# Designing a nanobody against a RelE/ParE family toxin

The target is an archaeal RelE/ParE family toxin from a type II toxin-antitoxin system.

Target sequence: MRYKVFLDRKALKNLEDIESDISDSIMNRIIKLKDGFLPDLDIKKLKGYSNHYRLRIGKYRVLFQLQKDHVIIIYAILPRKKAYK

Starting nanobody, numbered sequentially: QVQLVESGGGLVQPGGSLRLSCAASGFIFPNYAMNWVRQPPGKGLEWVSGITGSGRFTTYADSVEGRFTIIRDNDKKMVYLQMTSLKTEDTAVYYCAKDSGYFSFGGYLDGDFDSEGQGTQVTVSS

All structures and outcomes here are computed predictions about the interface, and none is measured.

## CDR3 and CDR2 against the target's strand and helices

Problem: What does Y102F+F103W, in the binder's CDR3 loop, do to the starting design, our first template?

Solution: Computed binding goes down sharply. Phe102 keeps the tyrosine's contacts with target Phe6, Asp8 and Ile73. Trp103 retains the backbone hydrogen bond to target Leu7 and also reaches Leu12 and Met27. The missing hydroxyl or the larger ring may be costly, but the contacts do not explain the drop.

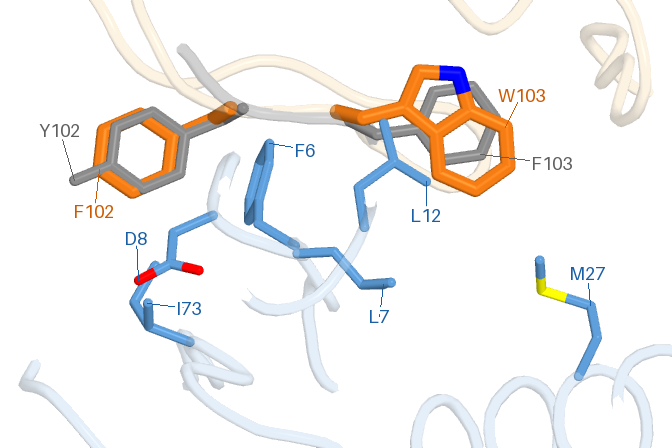
Y102F+F103W, with old side chains in gray, new ones in orange, and target residues including Phe6, Leu12 and Met27 in blue. Here and below, any dashes link polar atoms that lie close in one sampled model; the discussion ignores those that don't recur across predictions.

Problem: How does the binder fare with F57L+D99E, in CDR2 and CDR3?

Solution: The pair is expected to hurt. Leu57 still meets target Leu15 and Met27 but loses Ser23, which the ring reached. Glu99 preserves the salt bridge to target Arg9, while the backbone of binder Phe105 loses its hydrogen bond to target Lys34. Thinner coverage of the helices is one possible cause.

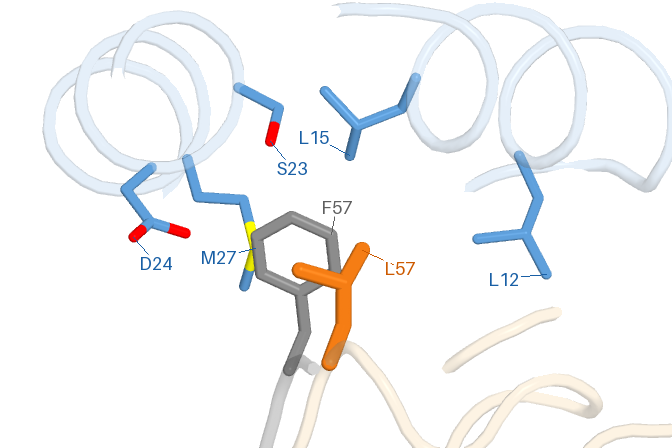
F57L beside target Leu15, Ser23 and Met27.

Problem: What if Y102R+G106D puts two charges into CDR3?

Solution: Computed binding goes down. Asp106 forms a salt bridge with target Arg2 and leans on Lys34, where glycine only grazed the target. However, Arg102 loses target Asp8, and binder Phe105 again loses its bond to Lys34. A new salt bridge need not pay for the changes around it.

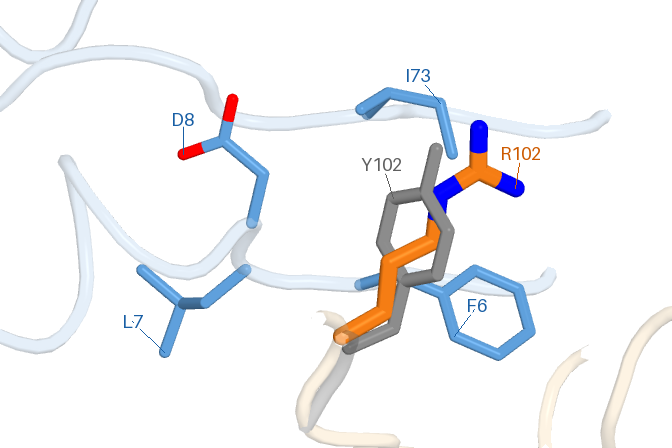
Y102R beside target Phe6, Asp8 and Ile73.

Problem: What follows from T52S+D114T, in CDR2 and at the end of CDR3?

Solution: Computed binding goes up, and this design becomes the template. Ser52 touches target Leu12 as threonine did, and binder Phe103 now reaches that leucine too. Position 114 makes no lasting contact either way. Removing a methyl group may let the loops settle around Leu12, though neither mutation can be credited alone.

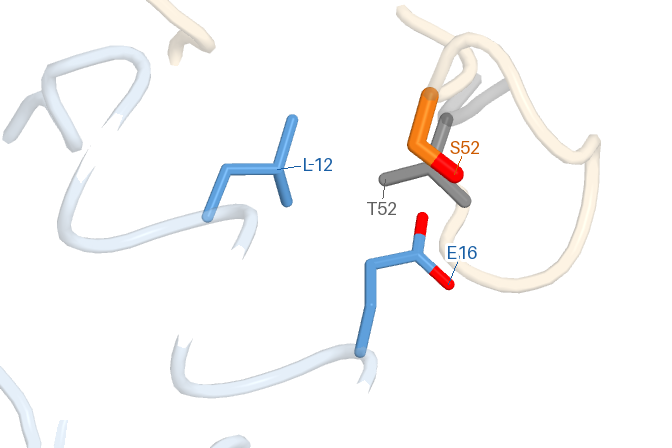
T52S beside target Leu12 and Glu16.

## The hydrophobic patch and the strand edge

Problem: Does F105L, which trades a CDR3 ring for a branched side chain, help or hurt?

Solution: It is expected to help, and joins the template. Leu105 keeps the hydrophobic contacts with target Val5, Leu7, Met27, Ile30 and Ile31 and the backbone bond to Val5, giving up the bond to Lys34. The backbones of binder Gly106 and Tyr108 gain hydrogen bonds to target Val5 and Lys4 respectively, and binder Phe57 reaches target Leu12. The smaller side chain probably lets the loop lie closer along the strand.

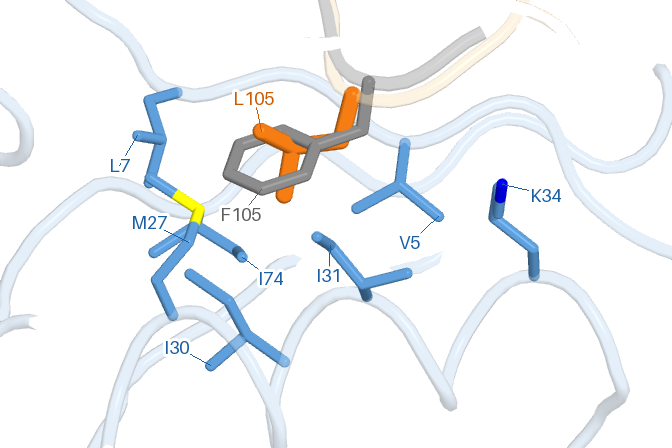
F105L among target Val5, Leu7, Met27, Ile30 and Ile31.

Problem: Where does R56N+L105F take this template?

Solution: Computed binding falls steeply. Arg56 touched target Ser20 and hydrogen-bonded to Ser23 and the backbones of Glu16 and Ile18; the shorter asparagine holds none of these. Phe105 recovers the bond to target Lys34, but binder Gly106 loses its pairing with target Val5. Both mutations may contribute.

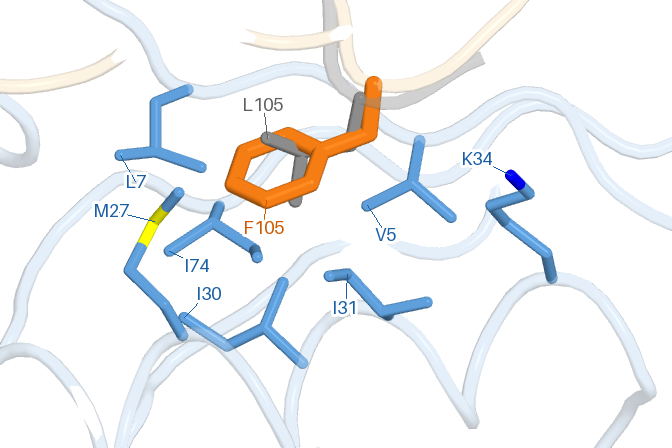
L105F among target Val5, Met27, Ile31 and Lys34.

Problem: What happens when Y102M+F103S replaces two neighboring rings?

Solution: This is expected to hurt badly. Tyr102 rested on target Phe6, Asp8 and Ile73, and Phe103 on Leu7 and Leu12. Neither replacement can be placed reliably, so lost aromatic packing is only a plausible explanation.

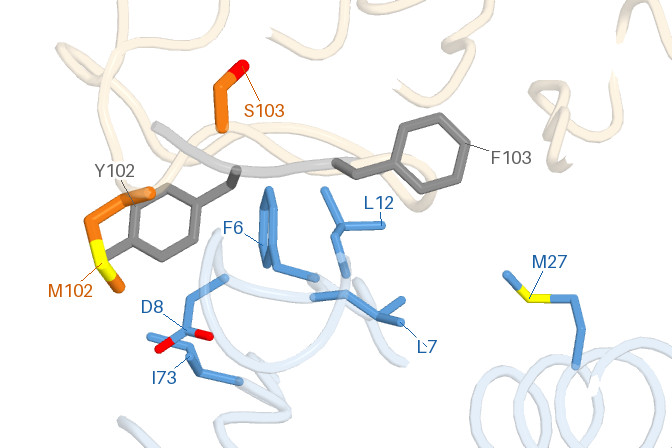
Y102M+F103S with target Phe6, Leu7, Leu12 and Ile73.

Problem: How about Y102R+S104L, in the same stretch?

Solution: Computed binding drops. Arg102 keeps target Phe6 and Ile73 but loses Asp8, and Leu104 meets only Phe6, as serine did. Binder Asp99 loses its salt bridge to target Arg9, and binder Leu109 leaves target Phe6 and Val71, suggesting a disturbance along the loop.

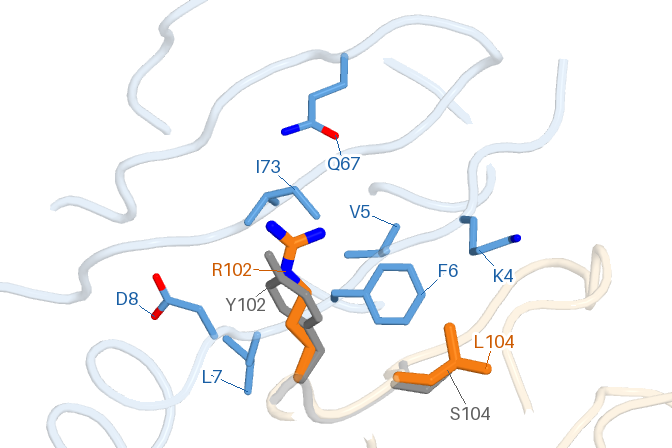
Y102R+S104L near target Phe6, Asp8 and Ile73.

Problem: What comes of giving two CDR3 glycines side chains, with G106Y+G107K?

Solution: Computed binding goes far down. Tyr106 engages target Arg2 and Lys34 but forfeits the backbone bond to Val5, and Lys107 finds no stable partner. The salt bridge from binder Asp62 to target Lys34 also disappears. Glycine allows backbone shapes that other residues resist, and this loop may need them.

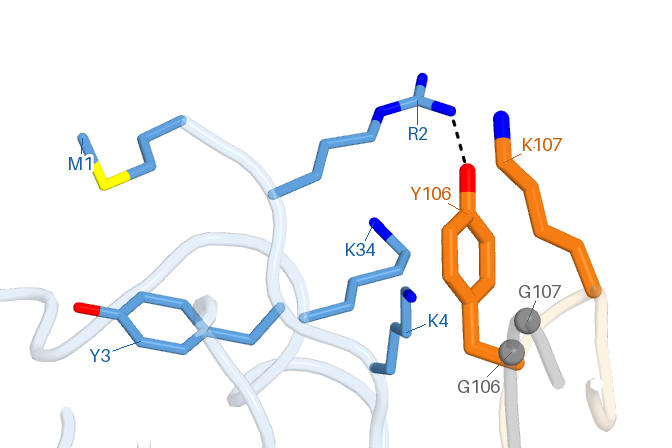
G106Y+G107K near target Arg2, Lys4 and Lys34.

## Around the target's Leu12 and first strand

Problem: What is the effect of A33P, in CDR1?

Solution: It is expected to hurt. Ala33 had no persistent target contact, and proline only brushes target Leu12. Meanwhile, binder Asp99 loses its salt bridge to target Arg9. Proline is rigid and lacks a backbone NH, so it may shift the neighboring base of CDR3.

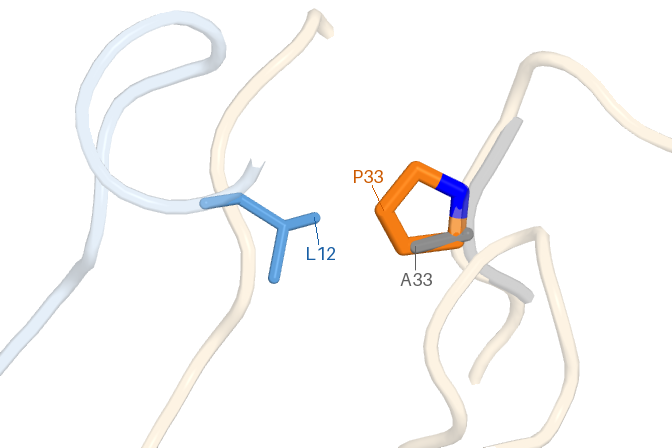
A33P beside target Leu12.

Problem: Back in CDR3, what does G107Q do alone?

Solution: It sends computed binding sharply down. Glutamine lies against target Lys4 and Lys34, where glycine made only glancing contacts. Yet binder Gly106 loses its bond to target Val5, while binder Phe57 and Phe103 lose packing against target Leu12 and Leu7 respectively. Accommodating the side chain seems to unsettle the loop's fit.

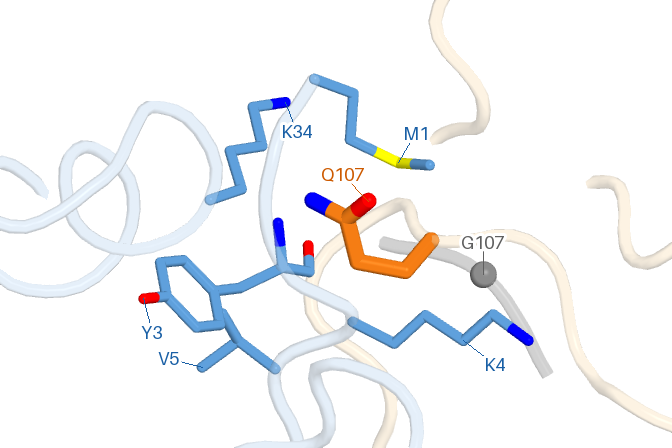
G107Q near target Lys4, Val5 and Lys34.

Problem: And if two leucines become aromatic, with L105W+L109Y?

Solution: The pair is expected to hurt a great deal. Trp105 keeps the backbone bond to target Val5 but no longer packs against Val5 or Ile30. Tyr109 stays on target Phe6 and exchanges Val71 for Ile73. Binder Gly106 and Tyr108 lose their bonds to the strand, consistent with too much bulk lifting the loop.

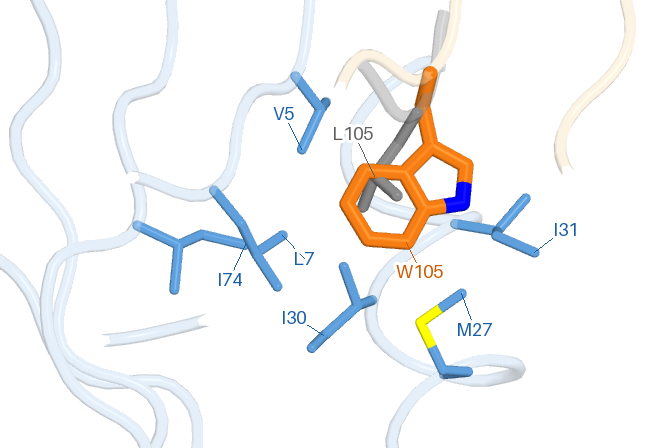
L105W among target Val5, Leu7, Met27 and Ile30.

Problem: Which way does Y102N+G107L move the prediction?

Solution: Computed binding goes down by a wide margin. Asn102 retains target Phe6 but loses Asp8 and Ile73. Leu107 also reaches Phe6, while the binder's salt bridge to target Arg9 and hydrogen bond to Lys4 vanish. Losing either the ring or the glycine could be responsible.

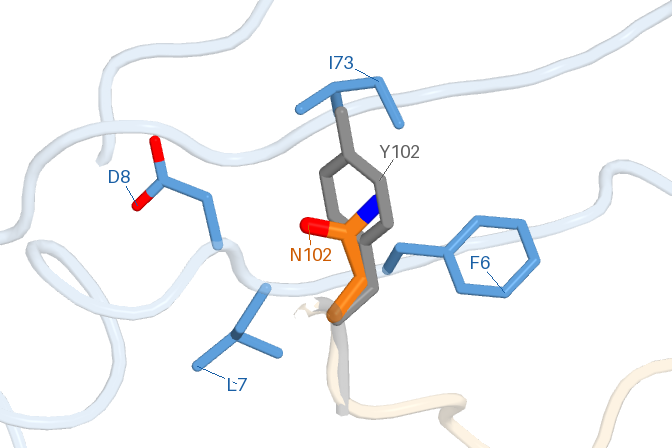
Y102N beside target Phe6, Asp8 and Ile73.

Problem: What should we expect from S52T+L105F, which restores two starting residues?

Solution: A large fall in computed binding. Thr52 adds a hydrogen bond to target Glu16, and Phe105 touches the same hydrophobic residues as leucine. But binder Phe57 loses target Leu12 and Glu16, and binder Gly106 loses its bond to target Val5. That bond has now broken each time a ring has replaced Leu105.

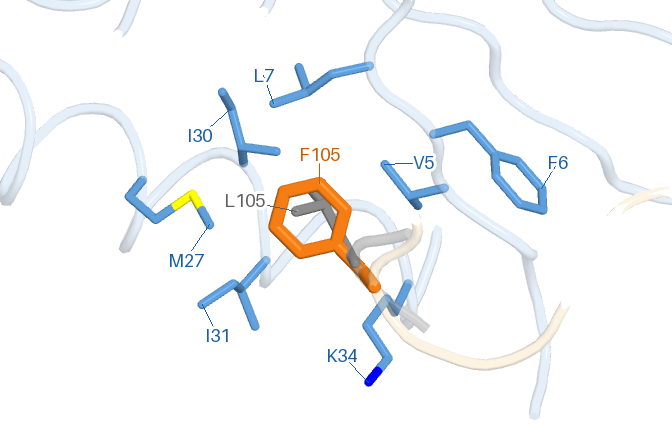
L105F with target Val5, Leu7, Met27 and Ile31.

Problem: How does Y102Q+S104I compare with the template?

Solution: It is expected to hurt. Gln102 holds only Phe6 of the tyrosine's target partners, and Ile104 finds no partner beyond that same ring. Binder Tyr108 loses its bond to target Lys4, and binder Leu109 loses target Val71. A flexible polar chain may cover this surface less well than tyrosine.

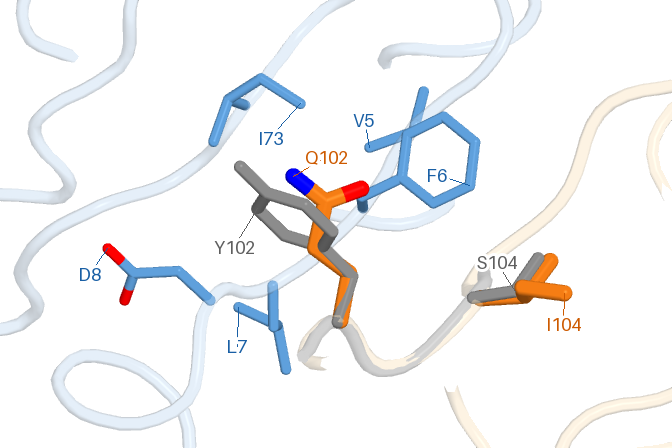
Y102Q+S104I near target Phe6, Asp8 and Ile73.

Problem: What does a negative charge do in the CDR3 mutation G107E?

Solution: Computed binding drops heavily. Glu107 rests against target Lys4, which glycine only skimmed, without forming a salt bridge. Binder Asp62 loses its bridge to target Lys34, and binder Phe57 and Phe103 lose packing, despite new hydrogen bonds elsewhere. Designs with lysine, glutamine, leucine or glutamate here all fare poorly, which suggests a need for glycine itself.

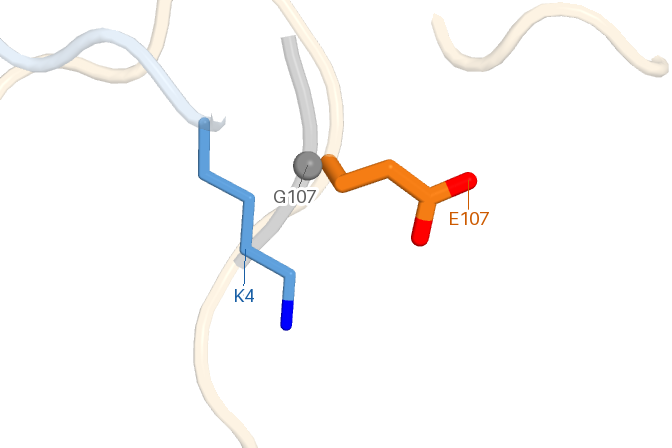
G107E beside target Lys4.

## The rim of the interface

Problem: What results from shortening two side chains with R56N+S104G?

Solution: Computed binding goes down. Asn56 again gives up the arginine's contacts around target Glu16 and Ser23, and Gly104 hardly reaches target Phe6, where serine rested. The binder's salt bridge to target Lys34 goes too. New hydrogen bonds from binder Ser52 and Gly101 apparently do not compensate.

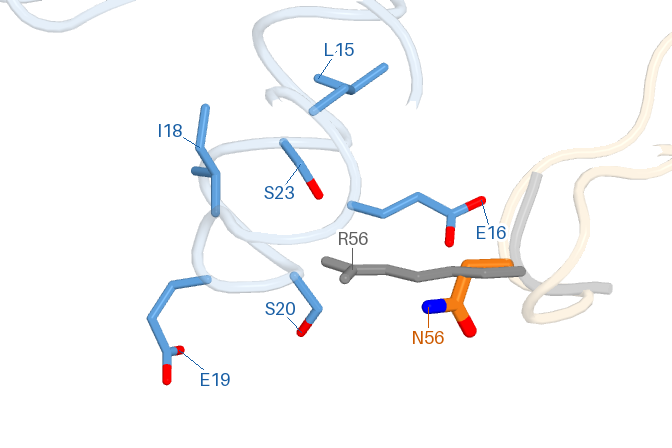
R56N near target Glu16, Ile18, Ser20 and Ser23.

Problem: How does the template respond to I28T+D110A, in CDR1 and CDR3?

Solution: Computed binding is essentially unchanged, and the template stays. Neither position has a lasting target contact before or after, which probably explains the tolerance.

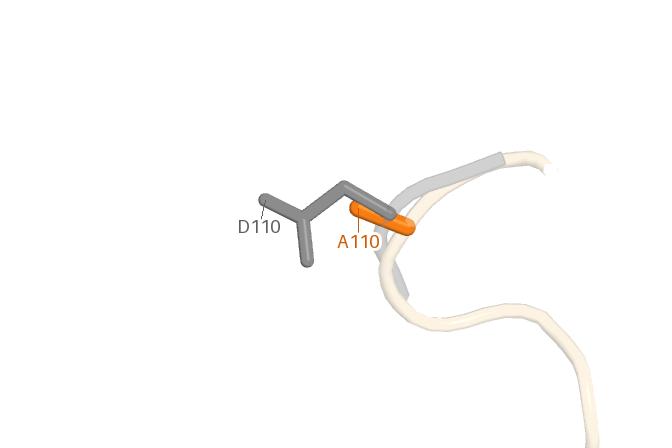
D110A, with no target residue near enough to draw.

Problem: What does L109V+D112N do, further along CDR3?

Solution: This pair is expected to help, and is kept. Val109 stays on target Phe6 while releasing Val71, and Asn112 joins it on Phe6, where aspartate had no stable contact. Binder Gly101 gains a backbone bond to target Arg9, although binder Phe57 loses target Leu12. A smaller side chain and a neutral amide may fit better around the ring, but their effects cannot be separated.

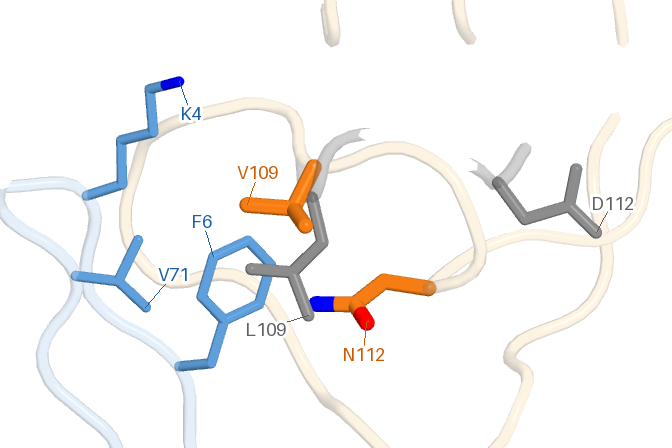
L109V+D112N beside target Lys4, Phe6 and Val71.

## The whole interface

The best design carries T52S+F105L+L109V+D112N+D114T. Its computed binding is far above the start's, and its interface is predicted with confidence.

Its sequence: QVQLVESGGGLVQPGGSLRLSCAASGFIFPNYAMNWVRQPPGKGLEWVSGISGSGRFTTYADSVEGRFTIIRDNDKKMVYLQMTSLKTEDTAVYYCAKDSGYFSLGGYVDGNFTSEGQGTQVTVSS

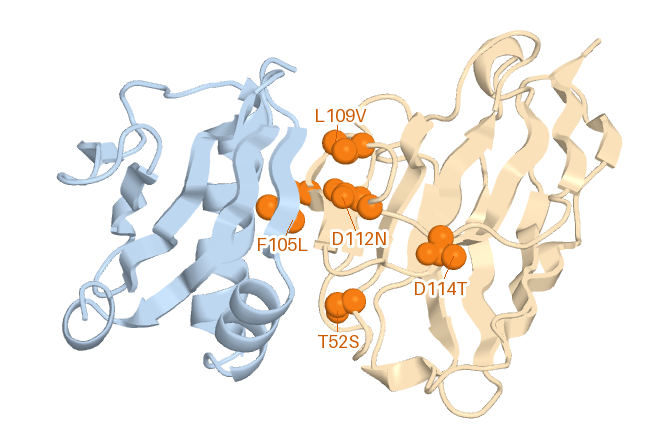
The final complex, with the target pale blue, the binder pale orange and side chains that differ from the start as orange spheres.

The predictions favor a CDR3 that lies along the target's first strand, with the backbones of binder Gly101, Phe103, Leu105, Gly106 and Tyr108 bonding to the stretch from target Lys4 to Arg9. The clearest preferences, each tested alone, are leucine over phenylalanine at binder position 105, facing the hydrophobic patch, and glycine at 107.

Paired mutations give less certain support for keeping the binder's aromatic Phe57, Tyr102 and Phe103, the long Arg56, and the small Ser52, Ser104 and Gly106. They also favor Val109 with Asn112 around target Phe6. Binder Asp62 and Asp99 supply acidic partners for target Lys34 and Arg9.

The predictions disfavor proline at binder position 33, rings at 105 and side chains at 107. Across these designs, extra contacts seldom raise computed binding when they come at the cost of backbone pairing or the existing salt bridges.